# Stepwise redesign of a minibinder against CcmA

Target: cell shape determination protein CcmA, from Pseudomonadota.

Target sequence: MESHGGKIEGPFAVDRDLTIHGMVAGQATVRSGCRLVLRGTVTSDLVIEPGAYAAVHGMVNGTVINQGGHVEIHGMVGAVVDTAPSSRTVIAHGAVITRRT

Starting binder: SEEERILDALERGLDEEAEEFGLSPEARRELRKLVRRARREGLSTQEIAREVMRINPEVGESDPDAPPEGYNEFILRVFRQ

Here is the predicted structure of the unmutated complex.
Amino acid sequence: MESHGGKIEGPFAVDRDLTIHGMVAGQATVRSGCRLVLRGTVTSDLVIEPGAYAAVHGMVNGTVINQGGHVEIHGMVGAVVDTAPSSRTVIAHGAVITRRT
Amino acid sequence: SEEERILDALERGLDEEAEEFGLSPEARRELRKLVRRARREGLSTQEIAREVMRINPEVGESDPDAPPEGYNEFILRVFRQ
């Protein structure tokens, strides 16, 4: 799987399978059919398109918005929102969600 | 309390593990300031978590080839203890 260690100015589209160790300054979007492993930080929202996959081991300062993909939250995120019936979000033991209602 | 556990773990980690996780001097200073403030003001777990996320962007502008992964791993280890 491809790795990226530097800073990316958002908005940024994950349009291939990718591990991010660095920072996306802004929004990141995982396109349908693509797989993201996040160990670094997304400073705003992380959007998951239908049929996309994301594993969050690092941080998402904003909201993880699952529009119909499969998301696993292991790290720390601001909030989580599922927007479609097909959205599958798993919040792992030890994950932290900083904004609760 | 959970807050005391987290703040104690943060302080211990800063003393013993900061170099192992590659924490910058700036990150160490900001985290120690947070511990003092959180104890003084009685911050909740969620308030502490929001602050550590804010510190990361403020001090994470180091070397572009040195990603924030170490800071993230340190913080998550602290919260999980």

Nothing here was tested in the laboratory: the structures and every effect on binding are model predictions.

## Step 1: Glu61→Tyr and Asn72→Ala

Together, these binder mutations were predicted to be damaging, so the start remained the current lead. Asn72, on helix 4, had hydrogen-bonded through its side chain to target Thr41 and to the backbone of Arg39 and Gly40; Ala72 kept only a contact with target Met59. On helix 3, Glu61 had made little contact, whereas Tyr61 bonded to the backbone of target Gly5 and touched Lys7 and Met23. Losing the polar Asn side chain probably cost more than Tyr61 gained, though the two were not separated.

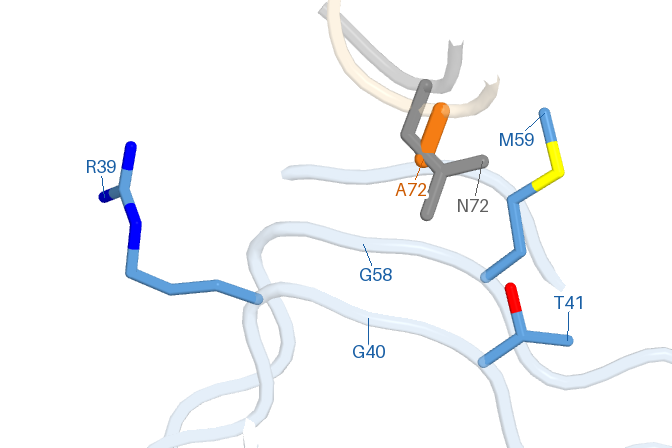
Asn72→Ala near target Arg39, Gly40, Thr41, Gly58 and Met59, with the old side chain gray, the new one orange and the target's residues blue. Only one of the repeated predictions is pictured each time, with dashes for its possible hydrogen bonds; a bond that most other predictions lack is treated as absent in the text.

## Step 2: Met53→Phe and Gly60→Asp

This pair, both on helix 3, was predicted to be strongly damaging, and the lead stayed as it was. Met53 had sat against target Asn61, Met76, Val77 and Thr98. Phe53 kept Asn61 and Met76 and added Met59 and Val60, but lost Val77 and Thr98. Asp60 made no steady contact. The binder also shifted, and Arg50 lost its bond to the backbone of target Thr98. The rigid aromatic ring may suit this site less well than flexible Met, but Asp60 could share the blame.

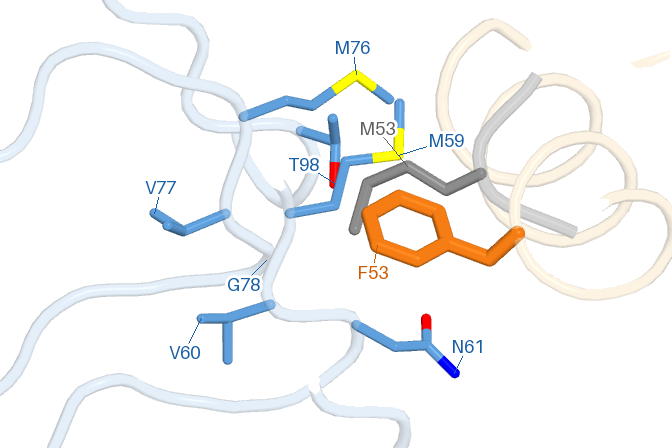
Met53→Phe beside target Met59, Val60, Asn61, Met76, Val77, Gly78 and Thr98.

## Step 3: Asn72→Tyr and Arg80→Pro

Predicted to be strongly damaging, these two helix 4 mutations were not carried forward. In the current lead, Asn72 bonded to target Thr41 and the backbone of Arg39 and Gly40, while Arg80 bonded to the backbone of target His74. The model found no reliable placement for the variant, so its new contacts cannot be read. Proline tends to disrupt helices, which may have contributed, as may the bulk of Tyr72.

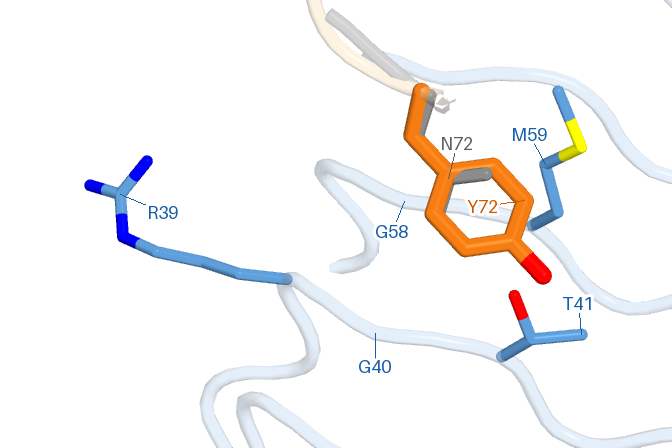
Asn72→Tyr, laid onto the earlier design's pose, near target Arg39, Gly40, Thr41, Gly58 and Met59.

## Step 4: Arg50→Phe and Leu76→Ala

The prediction was again strongly damaging, leaving the lead unchanged. Arg50, on helix 3, had bonded to the backbone of target Thr98; Leu76, on helix 4, had rested on target Gly75. Phe50 cannot form a side-chain hydrogen bond, and Ala76 offers less apolar surface. Either loss could matter, but the variant had no trustworthy pose in which to check.

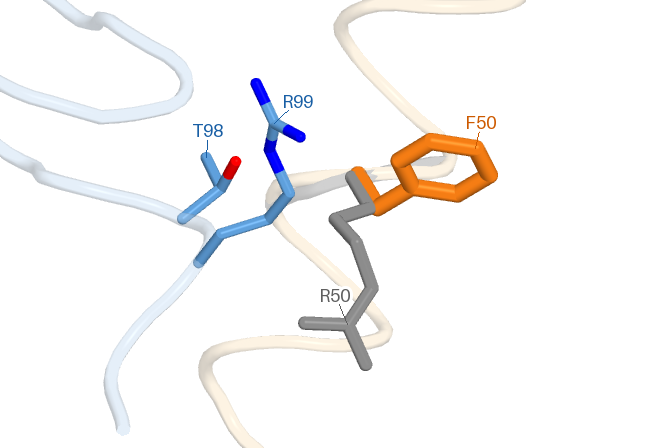
Arg50→Phe, laid onto the earlier design's pose, near target Thr98 and Arg99.

## Step 5: Ala49→Tyr and Met53→Ser

These helix 3 mutations were predicted to be strongly damaging together, so neither was kept. Tyr49 reached more of the target than Ala49 had, touching Val60, Asn61, Met76, Val77 and Thr98 and bonding to the backbone of Val60 and Met76. Ser53, however, touched only Met59 and Asn61, giving up Met53's contacts with Met76, Val77 and Thr98. The binder shifted, and Arg50 lost Thr98. Small, polar Ser probably fills this apolar site poorly, although bulky Tyr49 may have forced the shift.

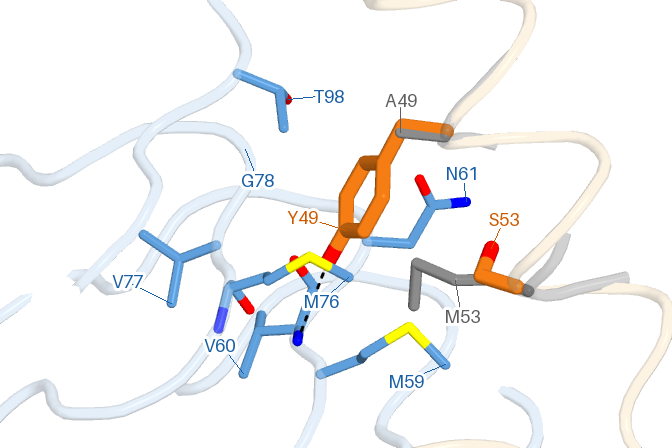
Ala49→Tyr and Met53→Ser, with the old binder laid onto the new pose, near target Met59, Val60, Asn61, Met76, Val77, Gly78 and Thr98.

## Step 6: Leu76→Phe and Phe79→Tyr

This helix 4 pair was predicted to be tolerated, with essentially no change, and the lead stood. Phe76 extended Leu76's contact with target Gly75 to His57, Gly58, Met59 and Met76. Tyr79 kept Phe79's contacts with target Met76 and Val96. Elsewhere, binder Gln46 lost Arg100 and Val52 lost Met76, which may have offset the larger apolar contact at position 76.

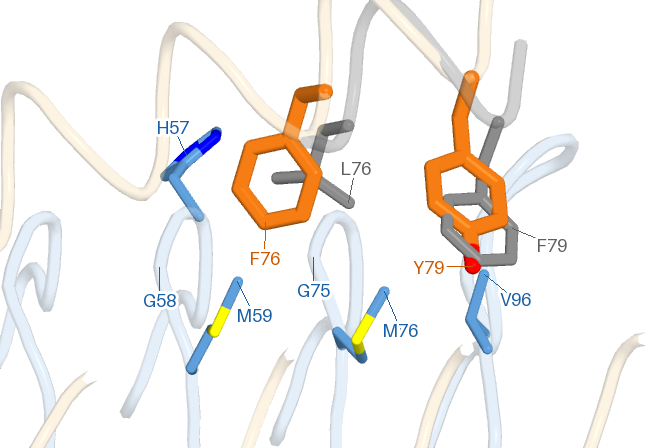
Leu76→Phe and Phe79→Tyr near target His57, Gly58, Met59, Gly75, Met76 and Val96.

## Step 7: Pro57→Ala

This single mutation was predicted to be advantageous, and Ala57 entered the current lead. Pro57, on helix 3, had made only slight contact with target Asn61; Ala57 rested against target Thr43. Nearby, the backbone of Glu61 gained a hydrogen bond to target Lys7, and Arg80 gained one to the backbone of Gly94. Ala suits a helix better than Pro does, which may have helped this segment settle.

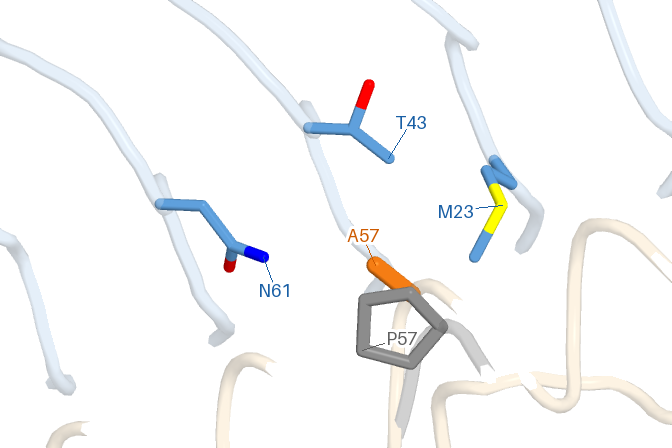
Pro57→Ala near target Met23, Thr43 and Asn61.

## Step 8: Glu61→Leu and Pro67→Asp

The pair was predicted to be advantageous, and both mutations joined Ala57 in the current lead. Leu61 kept the backbone bond to target Lys7 and added side-chain contacts with Met23 and Ala25. Residue 67, in the loop before helix 4, made no steady contact either before or after. Apolar Leu plausibly suits Met23 and Ala25 better than charged Glu, but a contribution from Asp67 cannot be excluded.

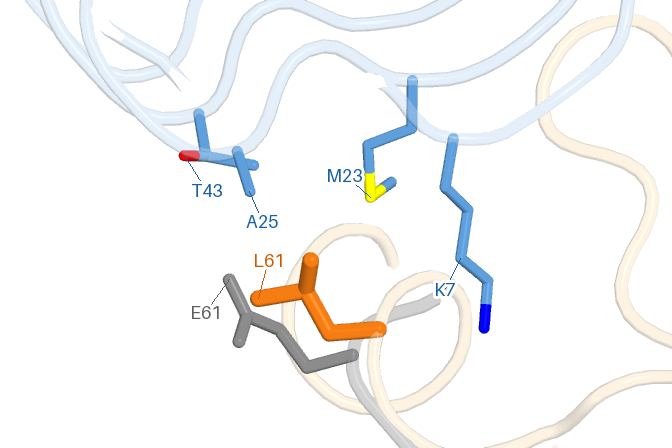
Glu61→Leu near target Lys7, Met23, Ala25 and Thr43.

## Step 9: Ser62→Trp and Asn72→Glu

Predicted to be strongly damaging, this pair was set aside. Ser62, at the end of helix 3, had barely met target Lys7, while Asn72 still held its bonds to Thr41 and the backbone of Arg39 and Gly40. No dependable pose emerged for the variant. Glu72 brings a negative charge and lacks Asn's amide, which may not suit this bonding site; the very large Trp62 is an equally open suspect.

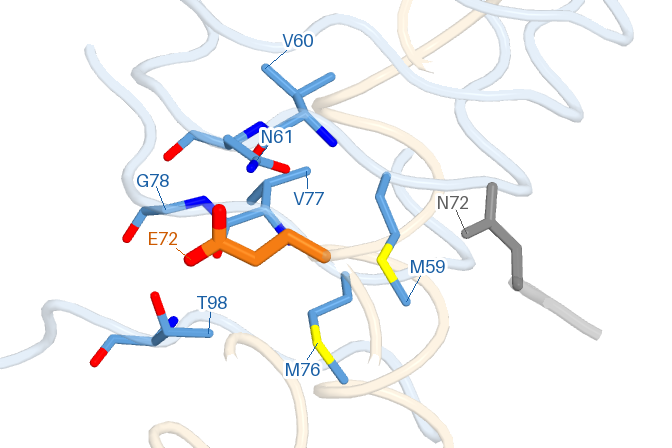
Asn72→Glu, laid onto the earlier design's pose, with target Met59, Val60, Asn61, Met76, Val77, Gly78 and Thr98 drawn.

## Step 10: Gln46→Phe and Leu76→Tyr

This combination was predicted to be strongly damaging, and the lead did not change. On helix 3, Phe46 touched target Thr98 and Arg100 but lost Gln46's bond to the backbone of Ile97. On helix 4, Tyr76 gained contacts with target His57 and Gly58 and bonds to the backbone of His57, Gly58 and Met76. Meanwhile, Asn72 lost its bond to Thr41. Those losses may have contributed, but the contacts do not fully explain so large a drop.

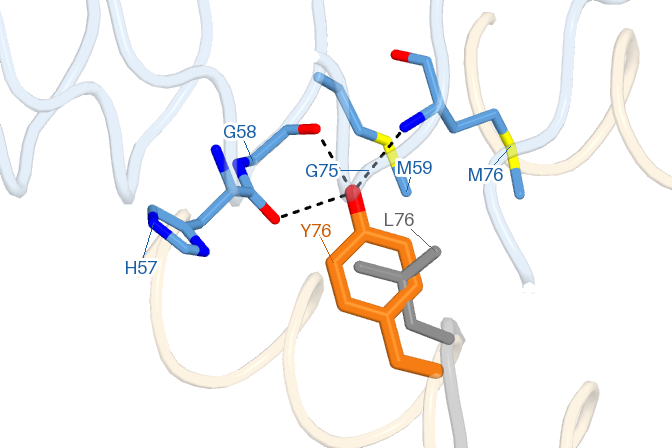
Leu76→Tyr near target His57, Gly58, Met59, Gly75 and Met76.

## Step 11: Tyr71→Ser and Leu76→Lys

Both on helix 4, these mutations were predicted to be strongly damaging and were not kept. Tyr71 had rested on target Met59; Ser71 made no steady contact. Leu76 had covered target Gly75, whereas Lys76 only grazed His74 and Gly94. Replacing two largely apolar contacts with small or charged side chains probably weakened the predicted interface, with the shares unknown.

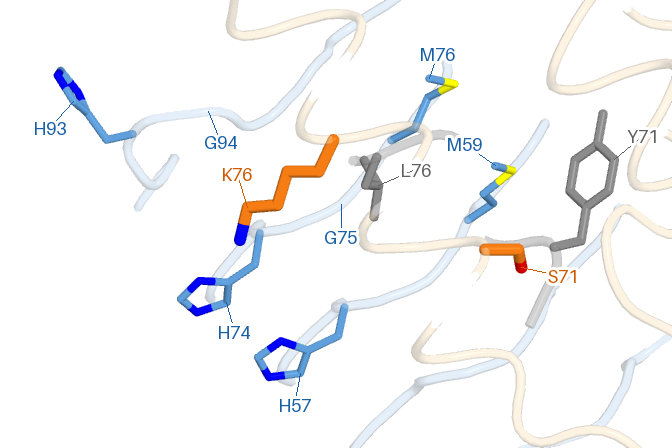
Tyr71→Ser and Leu76→Lys near target His57, Met59, His74, Gly75, Met76, His93 and Gly94.

## Step 12: Ala57→Asn and Arg80→Met

The pair was predicted to be damaging, so Ala57 and Arg80 stayed. Asn57 actually gained contact, touching target Thr43 and Asn61 and bonding to the backbone of Thr43. Met80 touched target Gly94 but lost Arg80's bonds to the backbone of His74 and Gly94. Met cannot replace those side-chain hydrogen bonds, a likely but unisolated reason for the decline.

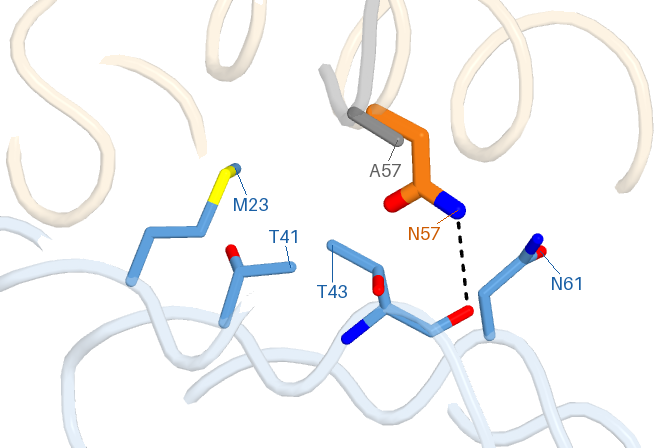
Ala57→Asn near target Met23, Thr41, Thr43 and Asn61.

## Step 13: Asn56→Tyr and Gly60→Ile

Predicted to be strongly damaging, these helix 3 mutations left the lead unchanged. Tyr56 kept Asn56's bond to target Thr41 and its contact with Met59. Ile60 touched target Met23, but the Gly60 backbone bond to Lys7 disappeared, as did Ala49's contact with Met76 and Ala57's with Thr43. The added bulk may have disturbed the close fit of this helix; which residue was responsible is unclear.

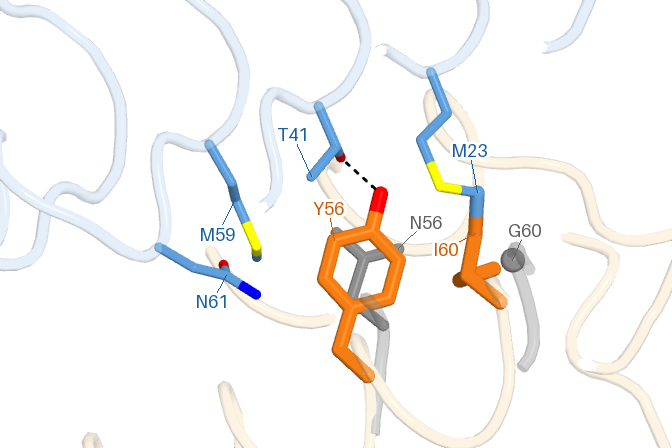
Asn56→Tyr and Gly60→Ile near target Met23, Thr41, Met59 and Asn61.

## Step 14: Gly60→Ala

Alone, this helix 3 mutation was predicted to be tolerated, with no meaningful change, and Gly60 was retained. Ala60 touched target Met23 but lost the backbone bond to Lys7. Leu61 also lost Ala25, and Arg80 its bond to the backbone of Gly94. The small apolar contact may roughly have balanced these losses.

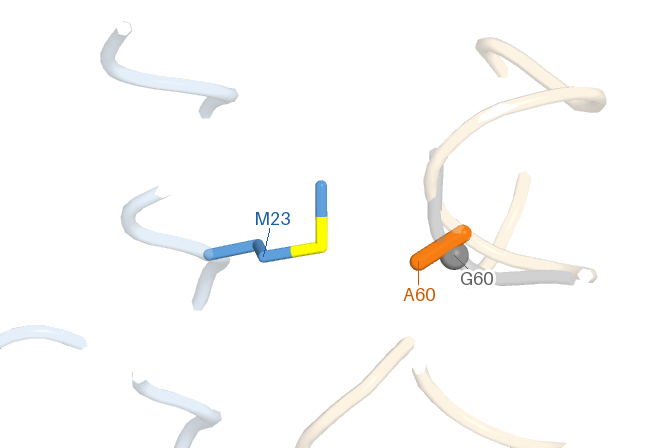
Gly60→Ala near target Met23.

## Step 15: Arg50→Ser and Asp63→Asn

This pair was also predicted to be tolerated, and the lead stayed put. Ser50, on helix 3, barely met target Thr98 and lost Arg50's bond to its backbone. In the following loop, Asp63 had only brushed target Lys7, and Asn63 made no steady contact. Met53 gained Met59, which may have compensated for the lost bond.

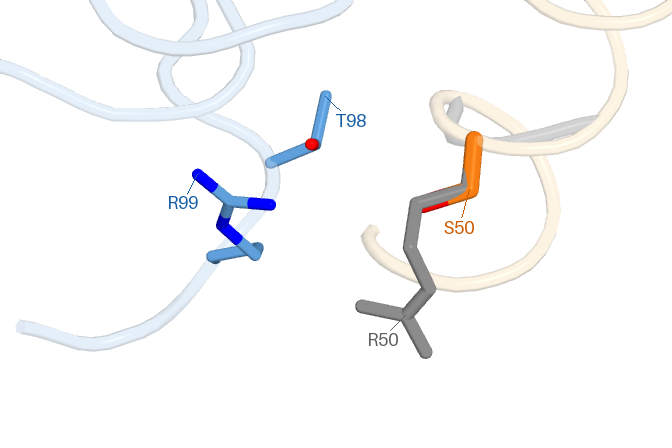
Arg50→Ser near target Thr98 and Arg99.

## Step 16: Arg50→Phe and Pro68→Arg

Together, these were predicted to be strongly damaging, so both original residues remained. Phe50 lost the bond to the backbone of target Thr98. Arg68, at the start of helix 4, still touched target Gly22 and Met23, as Pro68 had. However, the backbone bonds from Gly60 and Leu61 to Lys7 vanished. Arg68 adds positive charge in a region containing Lys7, a possible but unproven cause.

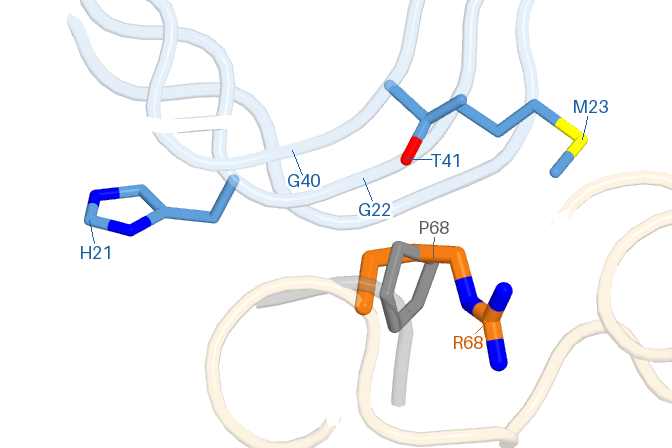
Pro68→Arg near target His21, Gly22, Met23, Gly40 and Thr41.

## Step 17: Pro68→Ser and Glu69→Thr

These neighboring helix 4 mutations were predicted to be tolerated, about level with the lead, which was kept. Ser68 exchanged Pro68's contacts with target Gly22 and Met23 for bonds to Thr41 and the backbone of Gly22. Thr69 bonded to the backbone of His21 but lost Glu69's contact with Arg39. New polar bonds may have offset the lost contacts.

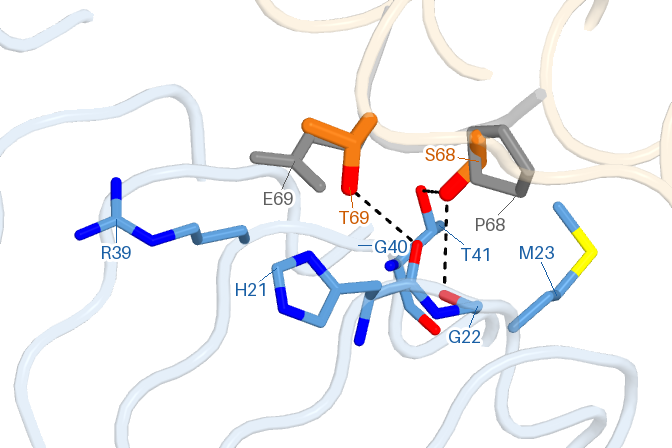
Pro68→Ser and Glu69→Thr near target His21, Gly22, Met23, Arg39, Gly40 and Thr41.

## Step 18: Arg50→Gln and Asn56→Gly

This helix 3 pair was predicted to be advantageous, and both mutations were carried into the lead. Gln50 preserved the bond to the backbone of target Thr98 without Arg's charge. Gly56 gave up Asn56's bond to Thr41 and contact with Met59, while Met53 gained Met59. The contacts alone do not explain the improvement, and the two contributions remain unseparated.

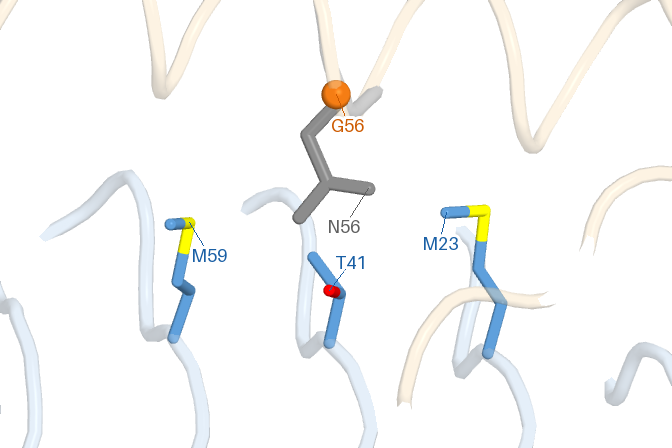
Asn56→Gly near target Met23, Thr41 and Met59.

## The resulting design

The best design overall is the lead from Step 18, carrying Arg50→Gln, Asn56→Gly, Pro57→Ala, Glu61→Leu and Pro67→Asp. Its predicted advantage over the start is large.

Final binder: SEEERILDALERGLDEEAEEFGLSPEARRELRKLVRRARREGLSTQEIAQEVMRIGAEVGLSDPDADPEGYNEFILRVFRQ

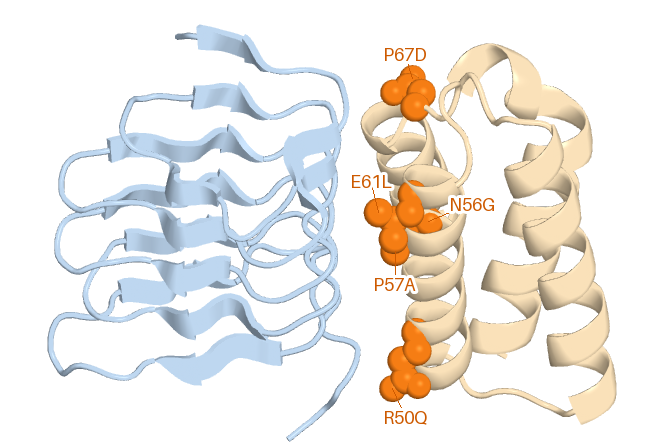
The whole final complex, with the target pale blue, the binder pale orange and the side chains that differ from the start shown as orange spheres.

## What this target wants from a binder

The predictions favor an apolar core and a polar rim. At position 53, flexible Met covers target Met59, Met76 and Val77; Phe and Ser both fared badly, though always with a partner mutation. At 76, Leu or Phe appears suitable, while Ala, Lys and Tyr came in strongly damaging pairs. Tyr71 is best kept against target Met59. Leu61 seems to suit target Met23 and Ala25.

Asn72 deserves the most caution: it bonds to target Thr41 and the backbone of Arg39 and Gly40, and every pair replacing it was damaging. At 50, Gln is favored for its bond to the Thr98 backbone and Ser was tolerated, whereas both pairs containing Phe failed. Arg80 is worth keeping for its backbone bond to His74.

Where helix 3 runs close to the target, small residues are favored. Ala57 is the clearest case, since it improved the prediction alone. Gly60 also accepted Ala alone, while pairs bringing Asp or Ile there did poorly. Gly56 was favorable alongside Gln50. At 68, Pro or Ser appears safer than Arg. Above all, more contacts did not guarantee a better prediction: bulky additions often came with losses elsewhere.